# Nanobody mutations against a Methylomonas STAS/SEC14 domain-containing protein

The target was a STAS/SEC14 domain-containing protein from Methylomonas.

Target sequence, possibly a single domain: MGYGLKWERIGVVKKFTEKVNDTEFMAATEDVQNNPNFGSILFVINDFSEVNDFEVTPPIIKAYFASVADAYRVNDKVKIAFITQDRELEAQINTFVHSSPLPYRSRVFKSVSEARNWCKGPKFKSP

Starting nanobody, numbered sequentially rather than by an antibody scheme: QVQLQESGGGLVQPGGSLRLSCAASGTISNIIIMGWYRQAPGKERELVASIVRTTIAVYAESVEGRFTISRDNVKNTLYLQMNSLKPEDTAMYYCRDFRGRSWGQGTQVTVSS

Predicted starting complex, target first:
């Protein structure tokens, strides 16, 4: 019913458990975007992997992506990841990602590990 | 943490207009998203409109084109301009910041002939 934030040197993980609703999702969003470190991070991970009751409504999901676009004024490098193995939730999030102002800045993954790799880019990359 | 007070509701004929106000007890400039909810008798509260800072507004389909949300960070006030009101807009209206769980007292809007 709540969320945890784990601030890392170059990113933050929002971990949600059991239930997530409009209030908790947006509270976590404001905690991150208002944090003094927000301007310097490369990723925000929304981890829904332990959520079994997703109650964030479509209007709030749309408002969230509007807030991400607004946050570009402060941090034009940050990438947003969503973690879920729930196929319906993935499809719902993808609908909003594809219609959002900055669709290339967000993506859904099945694991945090995949999301970290995408958000940071490859450390071992051949040109 | 700010306290929110709704006002501006009343009785109005179908097709009429009302402007709701939400006065905050403190500064709202650091609140990223604020919104208006409504609750009709016997129904769950529903989000009607939200605004990202002062610029980007998102509306429920049932009110889009008829309602306009705005906010004034100098006056610390959120507004909802409601035009072309219908009987189904009858509800108690609440403003909200999404950081906390506090609800204001609400302001009643009644649309009837």
């Amino acid at each position: 019913m709540g969320y945890g934030l784990k601030w890392e040197r170059i990113g933050v993980v929002k971990k949600f458990t059991e239930k997530v609703n409009d209030t908790e999702f947006m509270a976590a969003t404001e905690d991150v975007q208002n944090n003094p470190n927000f301007g310097s991070i490369l990723f925000v991970i929304n981890d829904f992997s332990e959520v079994n009751d997703f109650e964030v409504t479509p209007p709030i999901i749309k408002a969230y992506f509007a807030s991400v676009a607004d946050a570009y004024r402060v941090n034009d490098k940050v990438k947003i990841a969503f973690i879920t193995q729930d196929r319906e939730l993935e499809a719902q999030i993808n609908t909003f990602v594809h219609s959002s102002p900055l669709p290339y800045r967000s993506r859904v993954f099945k694991s945090v590990s995949e999301a970290r790799n995408w958000c940071k880019g490859p450390k071992f990359k051949s040109p | 943490q700010v306290q929110l007070q709704e006002s501006g509701g009343g009785l109005v004929q179908p097709g009429g207009s009302l402007r709701l106000s939400c006065a905050a007890s403190g500064t709202i400039s650091n609140i990223i998203i604020m919104g208006w909810y409504r609750q009709a008798p016997g129904k769950e509260r529903e989000l009607v409109a939200s605004i990202v800072r002062t610029t980007i507004a998102v509306y429920a389909e049932s009110v889009e084109g008829r309602f306009t949300i705005s906010r004034d960070n100098v006056k610390n006030t959120l507004y909802l301009q409601m035009n072309s009101l219908k009987p189904e807009d009858t509800a108690m209206y609440y403003c909200r910041d999404f950081r906390g769980r506090s609800w204001g007292q609400g302001t009643q809007v009644t649309v009837s002939s």

All structures and binding outcomes were computational predictions, and none was measured.

## Step 1: R101->K

R101->K in CDR3 left predicted binding essentially unchanged from the starting design, which remained the baseline. The arginine had only grazed target T23, and the lysine made no consistent contact. Both side chains are positively charged, and neither appeared to contribute much to the interface.

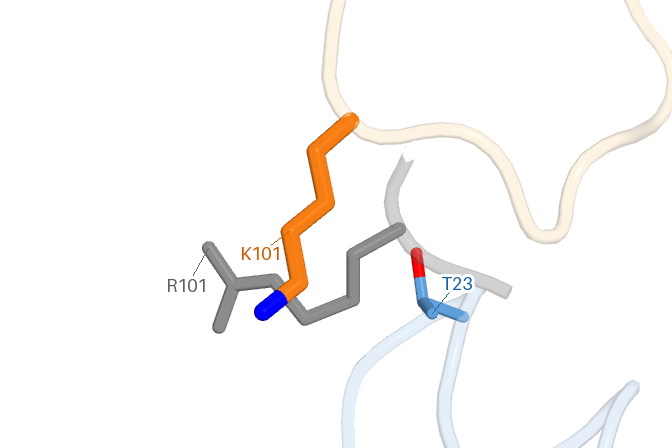
Close-up of R101->K and target T23, with the old side chain in gray, the new one in orange and the target in blue. Only one of the repeated predictions is pictured each time, with dashes for its possible hydrogen bonds; the description keeps to bonds found in a majority of the models.

## Step 2: R99->E

R99->E, also in CDR3, caused a large predicted loss and was discarded. The arginine had rested against target E30 and formed salt bridges with E30 and D31, neighboring acidic residues on a helix. With glutamate in its place, the complex could not be modelled reliably. The charge reversal probably turned attraction to this patch into repulsion.

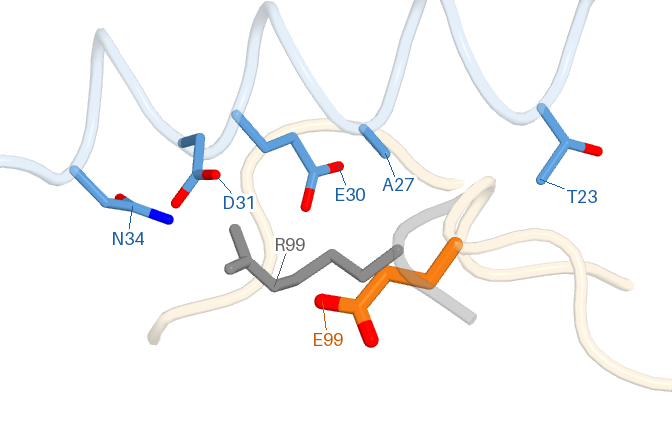
Close-up of R99->E with target T23, A27, E30, D31 and N34.

## Step 3: S50->D

A large predicted loss followed S50->D in CDR2, and the baseline was retained. The serine had made marginal contact with target A63, whereas the aspartate variant had no dependable bound arrangement. Burying a charge near a nonpolar surface may have been costly, although the slight original contact did not explain so large an effect.

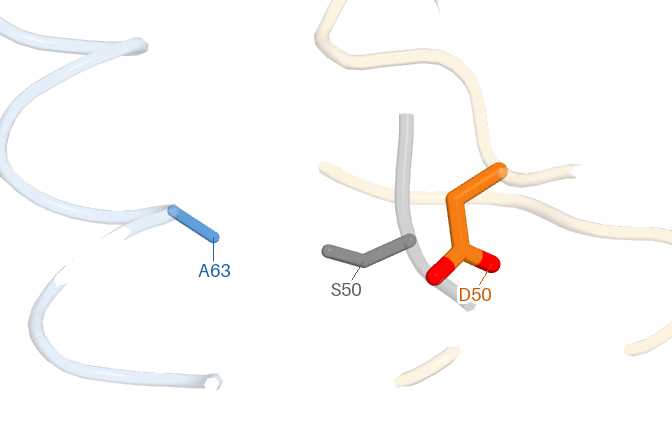
Close-up of S50->D with target A63.

## Step 4: I31->T

I31->T in CDR1 was predicted to be roughly neutral and was not kept. Both isoleucine and the smaller, more polar threonine only brushed target E30. Elsewhere, binder I56 gained contact with target D70, and binder R99 lost its packing against E30. The hydrophobic bulk of I31 seemed to add little beside this acidic residue.

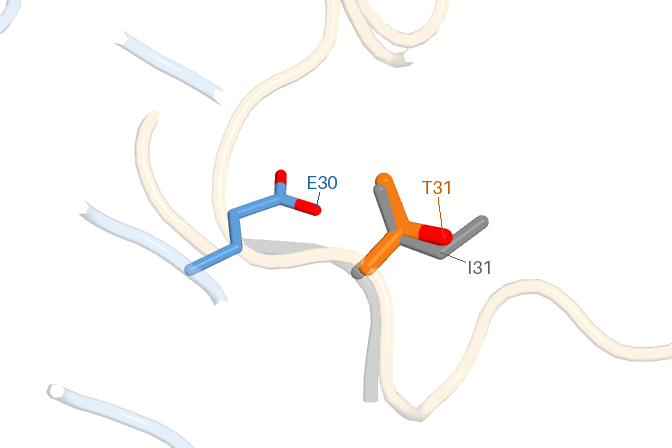
Close-up of I31->T with target E30.

## Step 5: I56->T

Predicted binding held steady with I56->T in CDR2, so the baseline stood. The isoleucine had lain against target A66, which the threonine scarcely reached. Weakening this small hydrophobic contact had no evident cost, suggesting that it was peripheral.

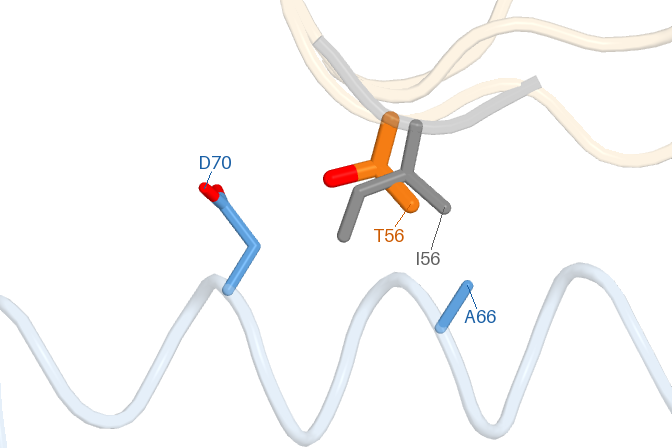
Close-up of I56->T with target A66 and D70.

## Step 6: N30->D

N30->D in CDR1 gave neither a predicted gain nor a loss and was set aside. Binder position 30 formed a hydrogen bond to target N34 through its backbone both before and after the mutation. Because that bond did not involve the binder side chain, there was apparently room to accommodate a negative charge.

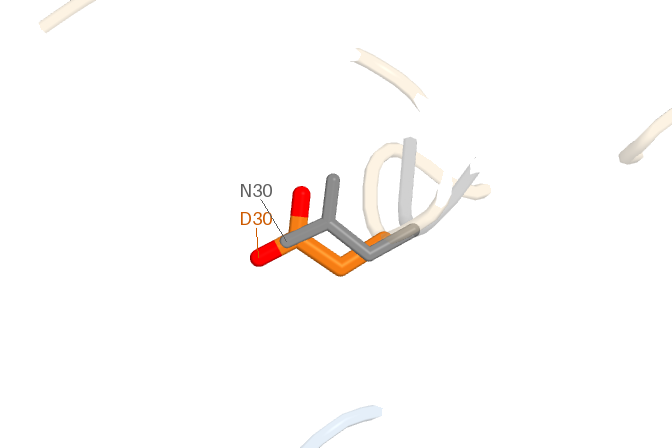
Close-up of N30->D, with no target residue near enough to be drawn.

## Step 7: N30->G

N30->G made no appreciable predicted difference, and asparagine was retained. The backbone hydrogen bond to target N34 survived complete removal of the side chain. Together with the aspartate result, this suggested that the position contributed mainly through its main chain.

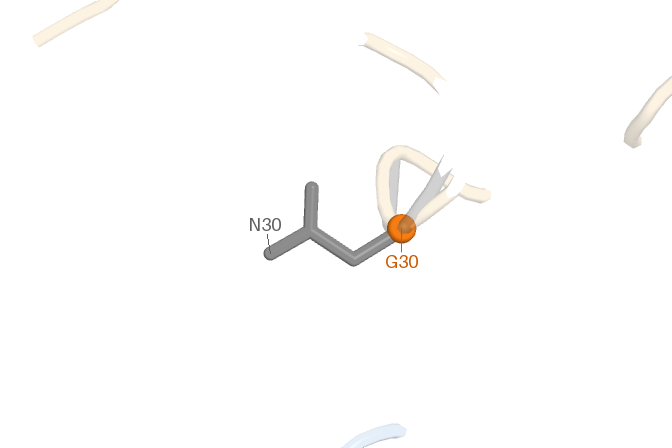
Close-up of N30->G, with no target residue near enough to be drawn.

## Step 8: R99->D

R99->D produced a large predicted loss and was rejected. Aspartate could not replace the arginine's salt bridges to target E30 and D31, and the nanobody's placement became uncertain. The two acidic replacements differed in length but fared alike, pointing to charge as the likely cause.

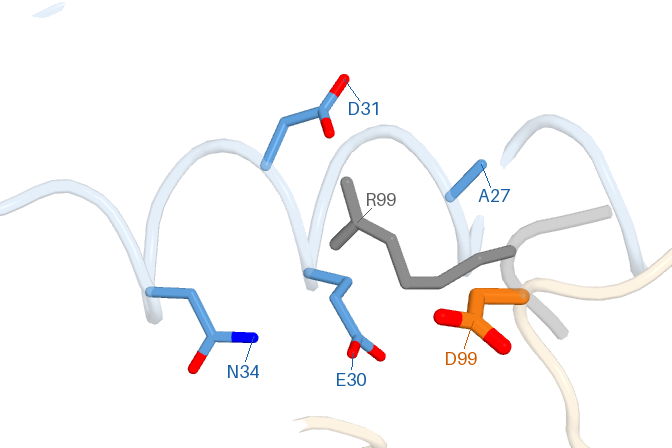
Close-up of R99->D with target A27, E30, D31 and N34.

## Step 9: I31->R

I31->R yielded a predicted gain and became the new baseline. Where isoleucine had only skimmed target E30, arginine formed a salt bridge with it. Binder I56 also gained contact with target D70, while the backbone of binder I33 lost its hydrogen bond to E30. The benefit plausibly came from bringing a long, positively charged side chain to the acidic patch, something threonine had not offered.

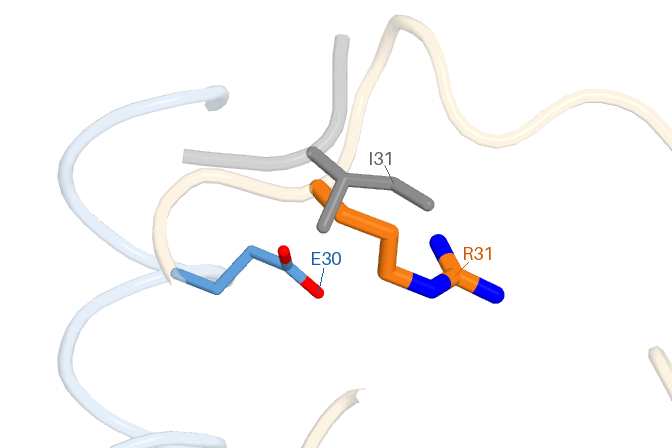
Close-up of I31->R with target E30.

## Step 10: F98->L

F98->L in CDR3 resulted in a predicted loss against the new baseline and was dropped. The phenylalanine had contacted target D22, M26 and I60. Leucine kept M26 and added a backbone hydrogen bond to target T23, but no longer engaged D22 or I60.

Elsewhere, binder T55 gained a hydrogen bond to target D70. Binder R31 lost its salt bridge to E30, and binder Y37 and R96 lost hydrogen bonds to target D22 and T23, respectively. The smaller aliphatic side chain may have filled the space less well than an aromatic ring, unsettling the surrounding contacts.

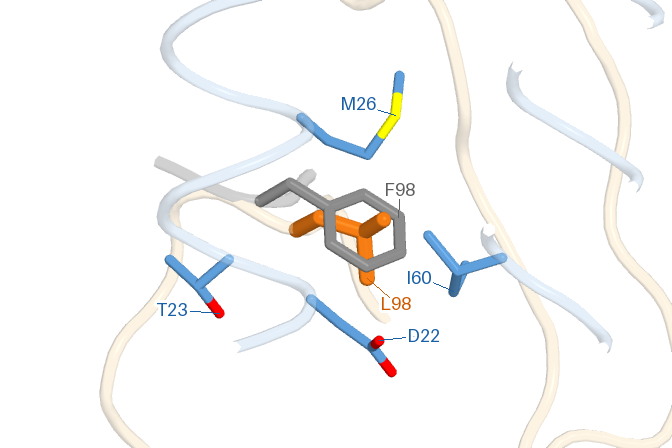
Close-up of F98->L with target D22, T23, M26 and I60.

## Step 11: R31->L

With R31->L, the design showed a predicted loss, so arginine stayed. The salt bridge to target E30 gave way to a glancing contact, although binder I33 recovered its backbone hydrogen bond to E30. Leucine thus resembled the original isoleucine, consistent with a nonpolar side chain having little to offer a carboxylate.

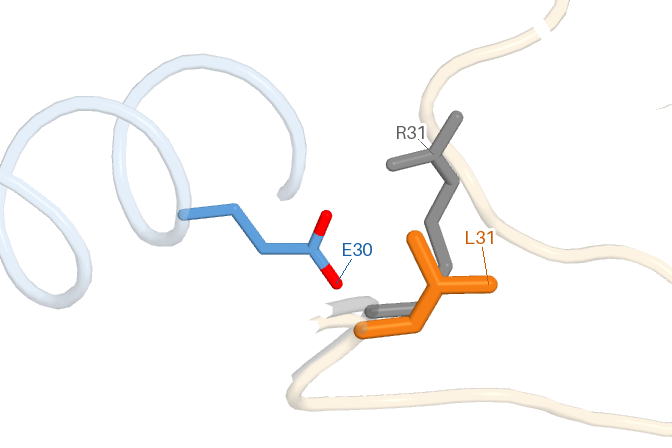
Close-up of R31->L with target E30.

## Step 12: R31->M

R31->M led to a predicted loss and was not carried forward. Methionine is long and flexible like arginine, but it is uncharged, and it made only faint contact with target E30 in place of the salt bridge. Across the variants at this position, positive charge explained the preference better than length did.

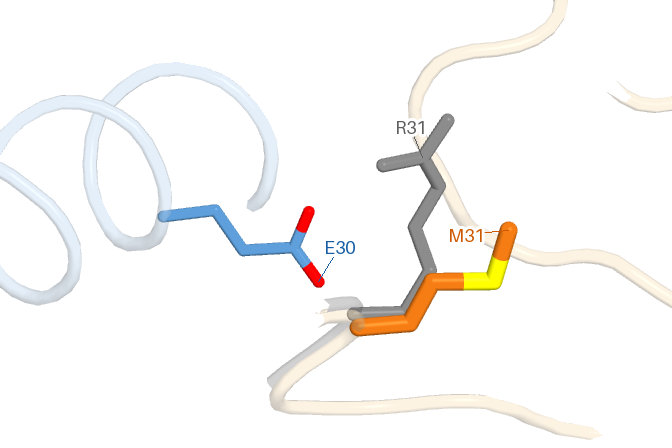
Close-up of R31->M with target E30.

## Step 13: S50->N

S50->N had little net effect on predicted binding, and serine was kept. A slight contact with target A63 was exchanged for similarly slight ones with P59 and I60. Binder I32 shifted its packing from target N34 to T29, and binder V52 gained contact with A63. The bonds from binder R31 to target E30 and from binder Y37 to target D22 disappeared, so neither seemed indispensable.

Asparagine is close to aspartate in size, which suggested that the earlier predicted loss at this position arose from charge rather than bulk.

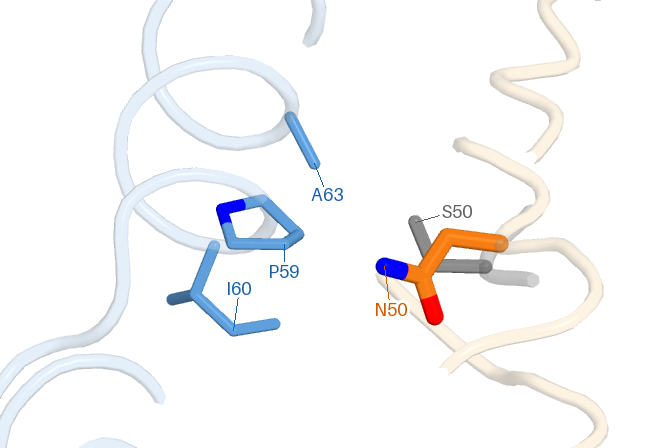
Close-up of S50->N with target P59, I60 and A63.

## Step 14: I33->F

A predicted gain came from I33->F in CDR1, and this variant, which also carried R31, became the baseline. The isoleucine had contacted target M26, A63 and S67. Phenylalanine retained M26 and S67 and reached T29 in place of A63, while binder V52 lost contact with target A66 and D70. The broad nonpolar ring probably made a better fit between the helix bearing M26 and T29 and the helix bearing S67.

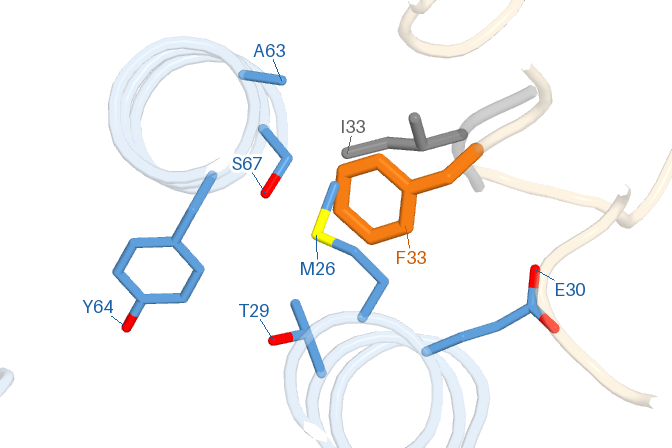
Close-up of I33->F with target M26, T29, E30, A63, Y64 and S67.

## Step 15: F33->H

F33->H brought a large predicted loss and was discarded. Histidine kept the contact with target M26, lost T29, and formed a hydrogen bond to S67 where phenylalanine had rested against it. That bond evidently did not compensate for a smaller, more polar ring. The site appeared to reward hydrophobic surface more than aromaticity as such.

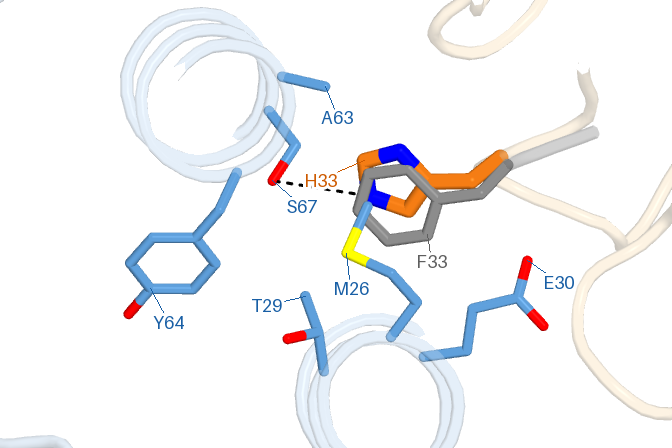
Close-up of F33->H with target M26, T29, E30, A63, Y64 and S67.

## Step 16: F98->Y

The predicted outcome of F98->Y was about level with the baseline, which was retained. Tyrosine preserved contact with target M26 and engaged T23 instead of I60. Binder F33 gained a backbone hydrogen bond to target E30. Binder R99 traded its salt bridge with E30 for packing against it and lost a hydrogen bond to the backbone of target A27.

Since tyrosine was tolerated where leucine was not, a large aromatic ring seemed more important here than the I60 contact itself.

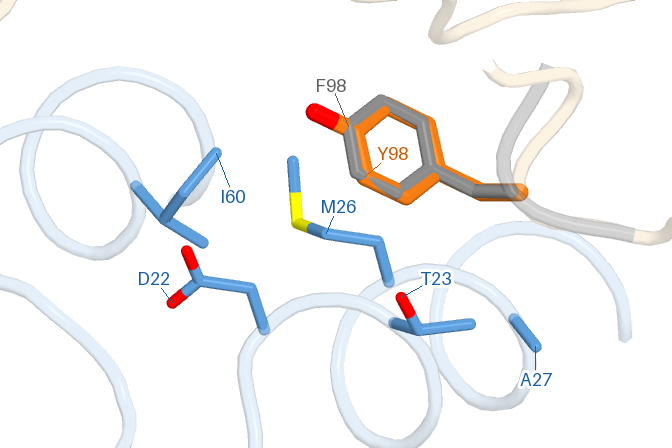
Close-up of F98->Y with target D22, T23, M26, A27 and I60.

## Step 17: F33->N

F33->N incurred a predicted loss, leaving phenylalanine in place. Asparagine contacted target M26 but no longer T29 or S67. Neighboring CDR1 contacts also eroded: binder N30 and I32 lost their backbone hydrogen bonds to target N34 and E30, respectively, and I32 lost contact with Q33. Binder R53 gained packing against target S67, D70 and A71.

The result supported a preference for a bulky nonpolar residue at position 33, although the contacts did not clearly explain why histidine fared worse than asparagine.

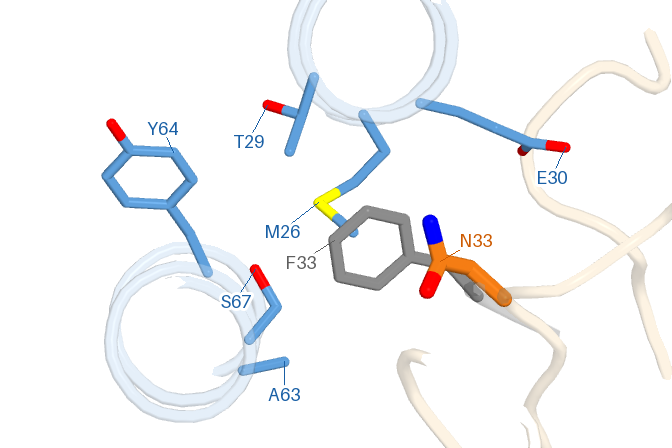
Close-up of F33->N with target M26, T29, E30, A63, Y64 and S67.

## Final design

The best design was I31->R/I33->F, which showed a large predicted gain over the starting nanobody and had a confidently modelled interface.

Final sequence: QVQLQESGGGLVQPGGSLRLSCAASGTISNRIFMGWYRQAPGKERELVASIVRTTIAVYAESVEGRFTISRDNVKNTLYLQMNSLKPEDTAMYYCRDFRGRSWGQGTQVTVSS

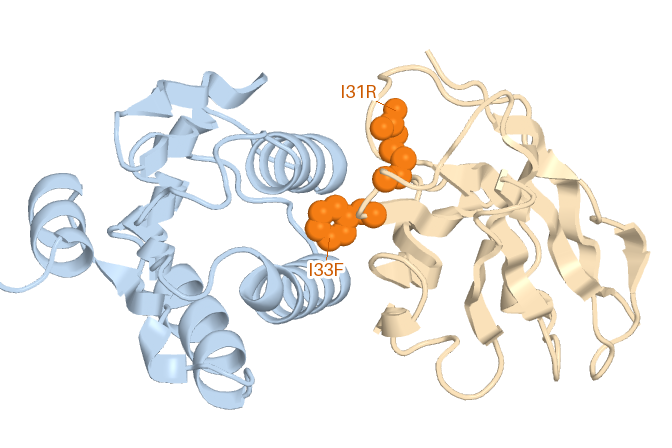
The whole final complex, with the target in pale blue, the binder in pale orange and the side chains that differ from the start as orange spheres.

## What the predictions favored for this target

The modelled site was a helical surface with an acidic patch beside a largely nonpolar one. Near target E30 and D31, the predictions favored positive charge. Binder R99 formed salt bridges to both and a hydrogen bond to the backbone of A27. Arginine was also the best residue tried at binder position 31, although its salt bridge to E30 was not among the final model's contacts, leaving the exact mechanism uncertain.

Around target M26, the predictions favored large aromatic side chains. Phenylalanine was preferred at binder position 33, where it also reached target T29 and S67. At position 98, phenylalanine and tyrosine served about equally well.

Several unmutated binder residues completed the interface, so their preferences remained untested. I32 lay against target E30, Q33 and N34, with a backbone hydrogen bond to E30. L47, V52 and V58 together covered target P59, I60, K62, A63 and S67. Y37 formed a hydrogen bond to target D22, and R53 a salt bridge to D70. Binder positions 30, 56 and 101 tolerated the replacements tried without a predicted gain.

The predictions disfavored acidic residues at binder position 99, aspartate at 50, the polar residues histidine and asparagine at 33, leucine at 98, and uncharged replacements for arginine at 31.